A binder for this site on a gammaproteobacterial TDG/mug DNA glycosylase family protein faces a mixed chemical problem. Greasy side chains lie beside charged ones, and alanine-rich loops offer little to grip except backbone. Covering such a surface means displacing water without leaving polar groups short of partners.

Target sequence: METLPDFIDDGLIVLSIGLNPSLPAVRAGYYFAGRTNRFWPALNTSGLAGRELTPGPAACRWLQEQKRIGFTDVVKRPSRGAAALRAADFHAWVPHLAARIERYRPALLWFHGKVAYGHYLRCRDQDTAAIDWGLQPQLQQGCRVYLSPNPSAANAVFRLADLVDDYKRLATLRQRLADGRD

Starting minibinder, 68 residues: MEIYFKNLTEEEIEERFGPEIAEGFKKFKKFLKKEGVNIKDLFFDPSDVFQVFADYLRDPELLEKFLK

The predicted pose of the binder on its target:
Amino acid sequence: METLPDFIDDGLIVLSIGLNPSLPAVRAGYYFAGRTNRFWPALNTSGLAGRELTPGPAACRWLQEQKRIGFTDVVKRPSRGAAALRAADFHAWVPHLAARIERYRPALLWFHGKVAYGHYLRCRDQDTAAIDWGLQPQLQQGCRVYLSPNPSAANAVFRLADLVDDYKRLATLRQRLADGRD
Amino acid sequence: MEIYFKNLTEEEIEERFGPEIAEGFKKFKKFLKKEGVNIKDLFFDPSDVFQVFADYLRDPELLEKFLK
């Protein structure tokens, strides 16, 4: 099955973890592809990357190589939307995500949306009752966890400015983690 | 604002977005059930369901289905 490749290696500070690839993202070859997706505008405006990036596979590679920000998904099966996913998808794919996290041990897991993080937790028999936005109180697989809204959400629920503020908080955390790795 | 993103209840979604959007959201939830989606198993709060609905509305075909 053709899917979006992972941008993952040793030494990552942040591993971005989406729910699953959209069909446009698979065709485009990079994460959060789509004219209305808020990820790239929020990333650029927040200063998380330290420069303005043009969305594309080169931007994902640059983030991986220069900022140690990688990309993967909970479920690697592409779909038109989250409602096409079922419990079986998470059961099949969460063990592979858990193995990637164990293998590469990024400093911070950056989940996009409660569906992504909630099912990661549930499939690992972790408590889902206390999920809230931002830095999570508990480590997962030895990693800190930061939870953001899914950036594909419509403006009416999460505004771009709110997402920019969220990504600024992540940028501060990333910098602290980077400094600690001297 | 120092308050991070809020989890909206179904009531807050309906109040915030008005009756047309609220009716479309009800249709969307019925559609998911007809398609075999267990909403309580797949989603962890109403804001997540609404986000998927809003994402679906970006497709003109789906927008007409749920809002017309």

All structures and outcomes here are computational, with a prediction rather than an assay deciding each comparison.

## Trial 1: D55L/R58K

In the binder's third helix, D55 grazed target S152, while R58 hydrogen-bonded to target T36 and the S152 backbone. What D55L/R58K did to predicted binding was weaken it sharply. No reliable bound structure emerged, and the starting design stayed. Lysine may have failed to replace arginine's hydrogen bonds, but either substitution could be responsible.

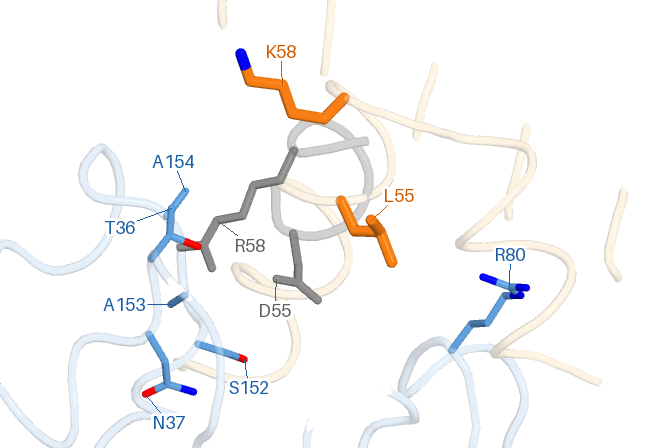
D55L/R58K laid onto the earlier pose near target T36, S152 and A154, with old side chains gray, new ones orange and target residues blue. Throughout, dashed lines are the polar contacts of just the one model drawn; some don't hold up in repeat predictions, and the text doesn't count them.

## Trial 2: G36E

Binder G36, in a loop, only brushed target R86. With G36E, predicted binding went up, making this the best design so far. The glutamate found no lasting partner, but elsewhere binder D59 and E61 gained salt bridges to target R80 while some other contacts disappeared. Replacing a flexible glycine may have helped indirectly, by changing how the binder sat.

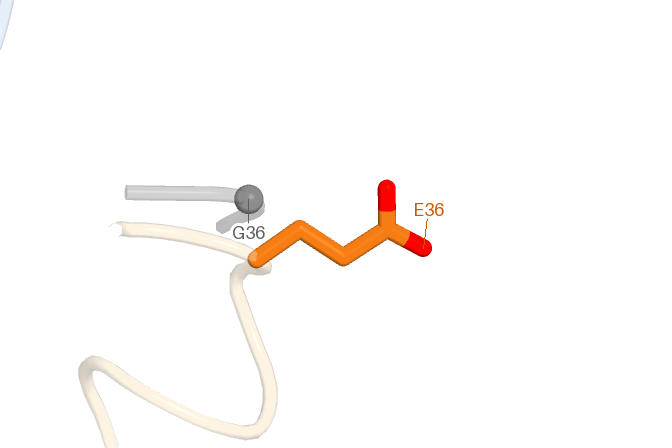
G36E, with no target residue close enough to be drawn.

## Trial 3: A54N

Binder A54, in the third helix, rested against target A154. The modelled interaction between the target and the A54N variant benefited, and the substitution was kept alongside G36E. Asparagine preserved the packing and added a hydrogen bond to the target's A154 backbone, a plausible source of the gain. Binder M1 also settled against target W133, P149 and F158.

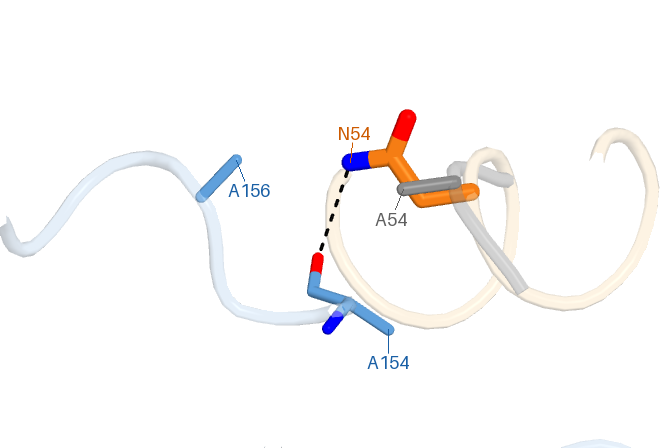
A54N beside target A154 and A156.

## Trial 4: Y4M/D55Y

Y4, in the binder's opening loop, lightly touched target W133, and binder D55 now hydrogen-bonded to the backbone of target A82. With Y4M/D55Y, predicted affinity fell steeply, and the pair was dropped. The variant had no convincing placement. Tyrosine might be too bulky at position 55, although Y4M cannot be cleared of blame.

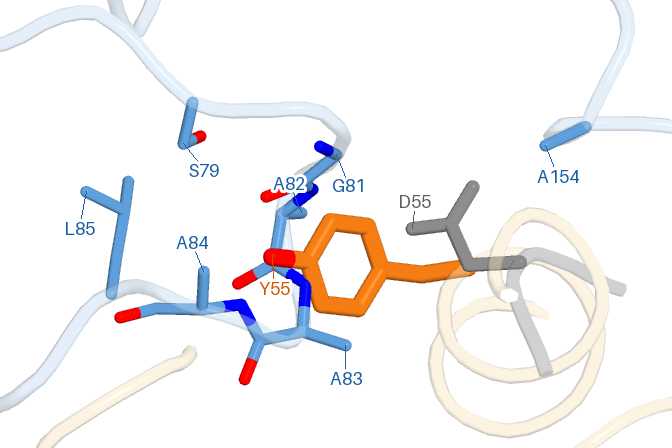
D55Y laid onto the earlier pose near target G81, A82 and A83.

## Trial 5: D41E/D55E

Binder loop residue D41 hydrogen-bonded through its backbone to target R122, while binder D55 still held the backbone of target A82. What D41E/D55E did to predicted binding was strengthen it greatly, and both joined the best design so far.

E41 kept the same backbone bond. E55 packed against target G81 and A82 and hydrogen-bonded to the backbone of A82 and A83. Glutamate's extra reach probably suited this stretch, though neither substitution was tested alone. Binder F5 also took over from M1 against target W133 and P149.

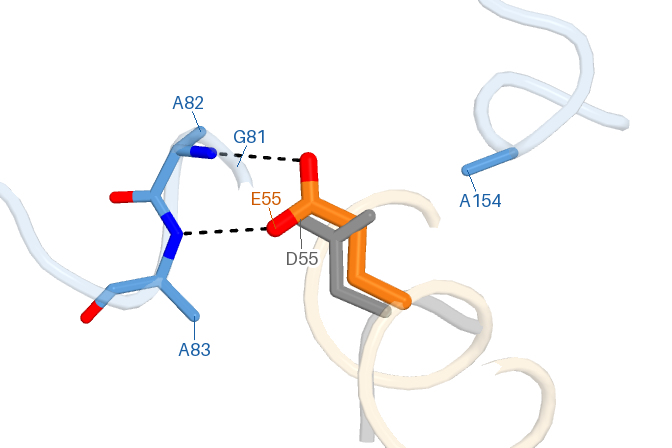
D55E beside target G81, A82, A83 and A154.

## Trial 6: F5K

F5, in the binder's opening loop, lay against target W133, P149, F158, D162 and D166. With F5K, predicted binding went far down, so phenylalanine stayed. Lysine made no stable contact despite the nearby aspartates, and binder N7 and R58 lost hydrogen bonds. This patch apparently valued a broad nonpolar ring over a complementary charge.

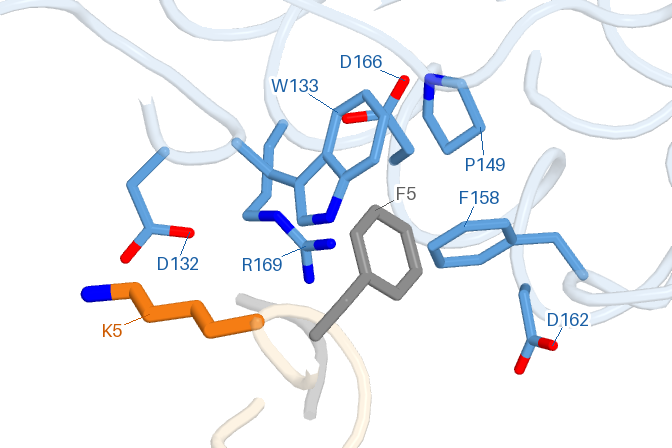
F5K with target W133, P149, F158, D162 and D166.

## Trial 7: Q51E

Binder Q51, in the third helix, nestled against target N150, A154 and N155. The computed interaction with the Q51E variant suffered badly, and it was set aside. No trustworthy complex was available to inspect. Glutamate is nearly the same shape as glutamine, so the likely cost was pressing a charge against a neutral loop.

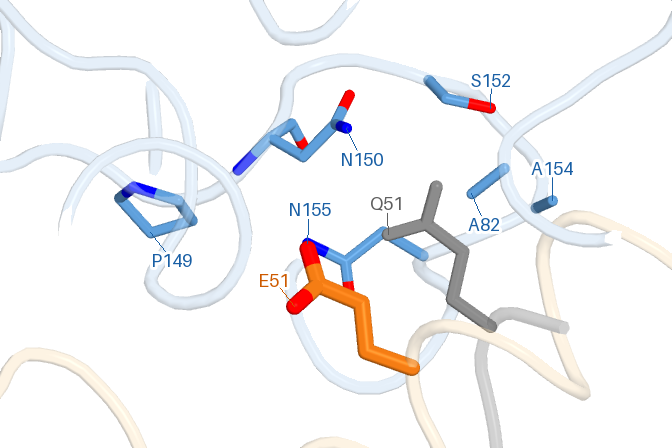
Q51E laid onto the earlier pose near target N150, A154 and N155.

## Trial 8: I13G

I13, in the binder's first helix, leaned on target V157. Once I13G was introduced, predicted affinity fell, and isoleucine was retained. Glycine lost that contact, and binder F5 slipped from target W133 and P149 toward V157. Both the missing nonpolar surface and glycine's tendency to loosen helices may have contributed.

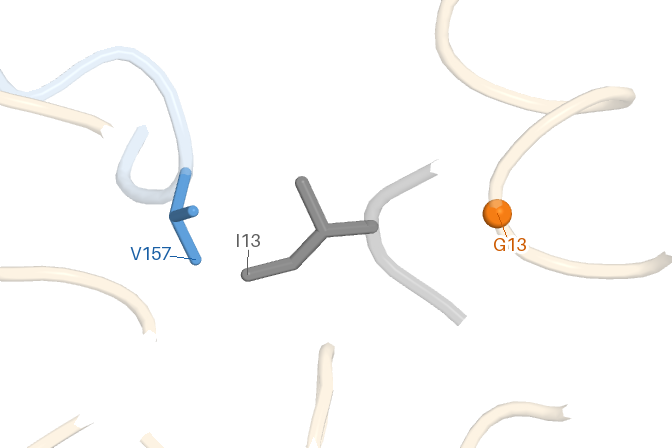
I13G beside target V157.

## Trial 9: F43Y/E61Y

Binder loop residue F43 skimmed target V115, and E61, in the binder's fourth helix, formed a salt bridge with target R80. F43Y/E61Y greatly weakened predicted binding and was discarded. The binder could not be placed with confidence. Losing the charge opposite the arginine is one possible cause, and adding a hydroxyl at position 43 is another.

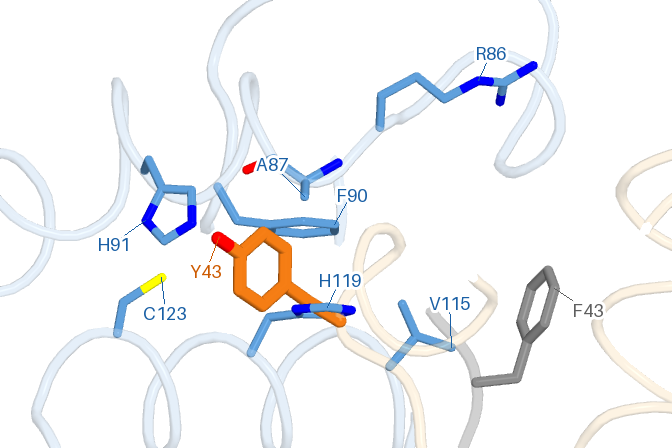
F43Y laid onto the earlier pose near target F90, V115 and H119.

## Trial 10: F5V/D59E

Binder F5 covered the patch around target W133 and F158, while binder loop residue D59 paired with target R80. With F5V/D59E, predicted binding went down, and neither was kept. Valine made no steady contact, perhaps being too short, and E59 retained only a glancing touch in place of the salt bridge. Their shares of the loss could not be separated.

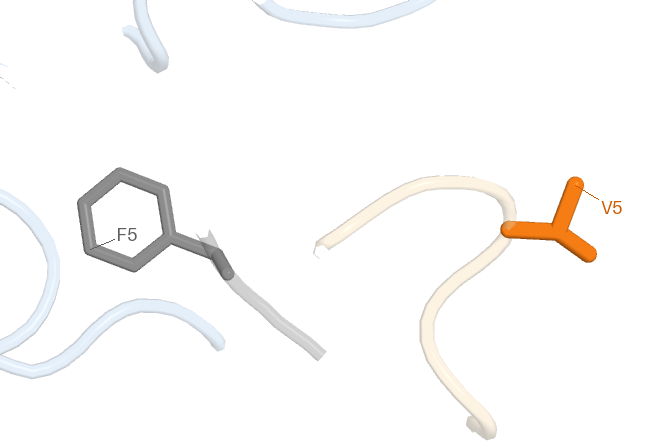
F5V with the old binder laid onto the new pose and no target residue near enough to draw.

## Trial 11: F44Q

Binder loop residue F44 lay across target K114, V115, G118, H119, R122 and T128. The modelled interaction between the target and the F44Q variant suffered heavily, so F44 remained. Glutamine touched target K114 and hydrogen-bonded to R122 but gave up the other packing. That polar bond seemingly could not replace a flat ring lying over the space that glycine leaves on the target helix.

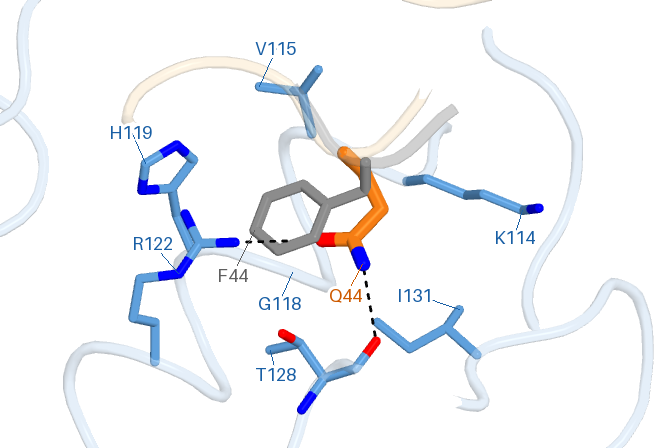
F44Q with target K114, G118, H119 and R122.

## Trial 12: F44T

The same binder ring, spread along that target helix, was next replaced by threonine. With F44T, predicted affinity fell, though less than with glutamine, and the variant was dropped. Threonine held no lasting contact, and the binder shifted, bringing its L42 against target H119. Lost ring packing again seems the likely cost, perhaps softened by the rearrangement.

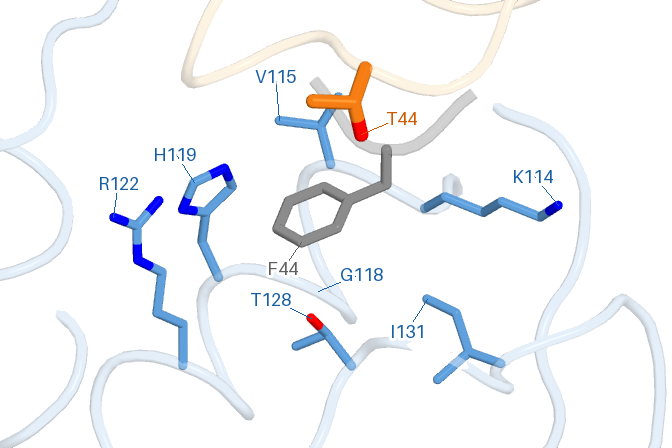
F44T with target V115, G118, H119 and R122.

## Trial 13: F17W/F44E

F17, in the binder's first helix, touched target A156 and V157, while binder F44 covered the helix around target G118. What F17W/F44E did to predicted binding was weaken it severely, and both phenylalanines stayed. No dependable bound arrangement appeared. The loss fit the other results at position 44, although the larger tryptophan may have added to it.

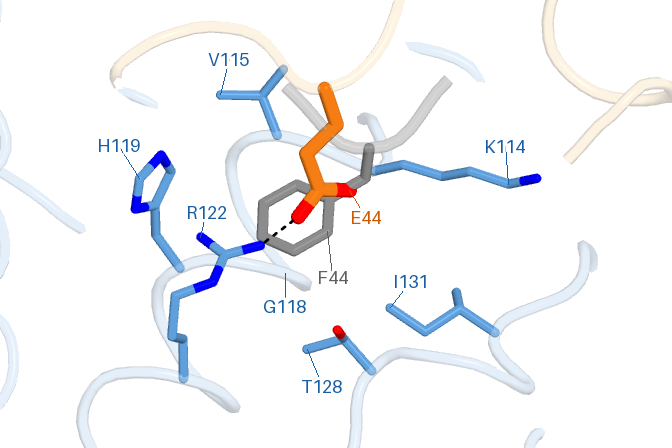
F44E with target K114, G118, H119 and R122.

## Trial 14: D59L

Binder D59, just past the third helix, made a salt bridge with target R80. With D59L alone, predicted binding dropped sharply, so aspartate was retained. The variant's position on the target was uncertain. Leucine cannot pair with arginine's charge, which suggests that the salt bridge mattered, though aspartate may also have shaped the binder's loop.

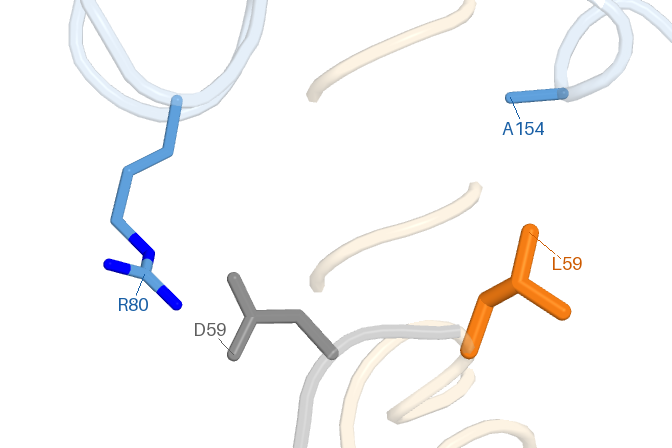
D59L laid onto the earlier pose near target R80 and A154.

## Trial 15: Q51L

Binder Q51, packed against target N150, A154 and N155, was this time changed to leucine. The predicted interaction suffered, less severely than with Q51E, and Q51L was not kept. Leucine touched the same residues, while binder Y4 and F5 lost some packing. The local contacts did not explain the decline, though a neutral amide may suit these asparagines better than a hydrocarbon or an acid.

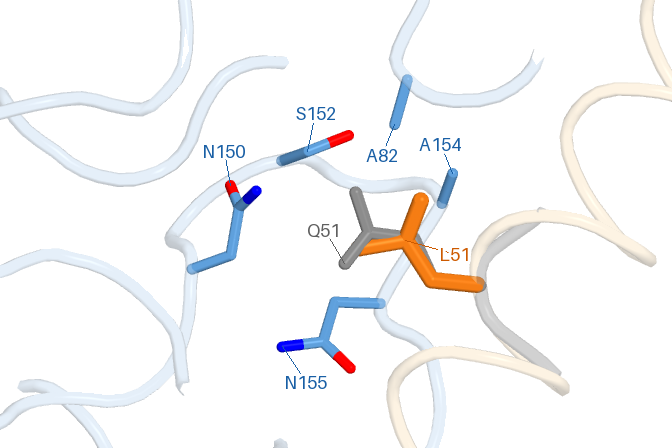
Q51L beside target N150, A154 and N155.

## Trial 16: F5D

Binder F5 sat against target W133, P149 and F158, with D162 and D166 alongside. When the binder carried F5D, its predicted affinity fell steeply, and the substitution was rejected. Aspartate found no stable partner, and binder N7 lost hydrogen bonds to target K114 and D132. As with lysine and valine, the missing ring was the likely problem, perhaps compounded here by repulsion from the target's acids.

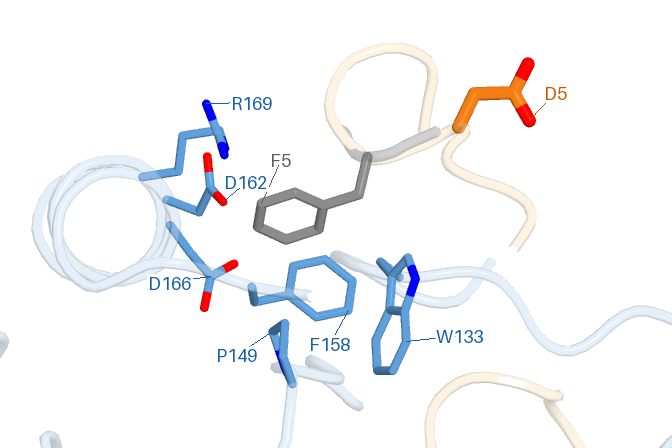
F5D with target W133, F158, D162 and D166.

## What this target wants

The best design overall came from trial 5. It carried G36E/D41E/A54N/D55E and was predicted to bind far better than the start.

Final sequence: MEIYFKNLTEEEIEERFGPEIAEGFKKFKKFLKKEEVNIKELFFDPSDVFQVFNEYLRDPELLEKFLK

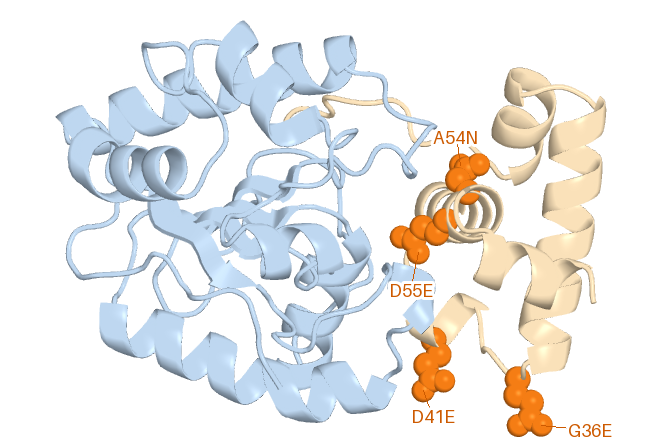
The final complex, with the target pale blue, the binder pale orange and side chains that differ from the start as orange spheres.

The predictions favor phenylalanine at binder positions 5 and 44, the first against target W133, P149 and F158, and the second along the target helix from K114 to R122. Avoid smaller, polar or charged replacements, even where an opposite charge lies nearby. Binder position 13 benefits from a nonpolar side chain that reaches target V157.

Along the binder's third helix, they favor polar side chains fitted to the target's surface: glutamine over glutamate or leucine at 51, and asparagine at 54 to reach the backbone of target A154. Glutamate at 55, facing target A82 and A83, and arginine at 58, facing target T36, also look preferable, though that evidence comes from paired substitutions.

Opposite target R80, the predictions favor keeping aspartate at binder position 59 and, less certainly, glutamate at 61, so avoid removing those charges. They also prefer glutamate to glycine at binder position 36, even though it makes no steady contact of its own.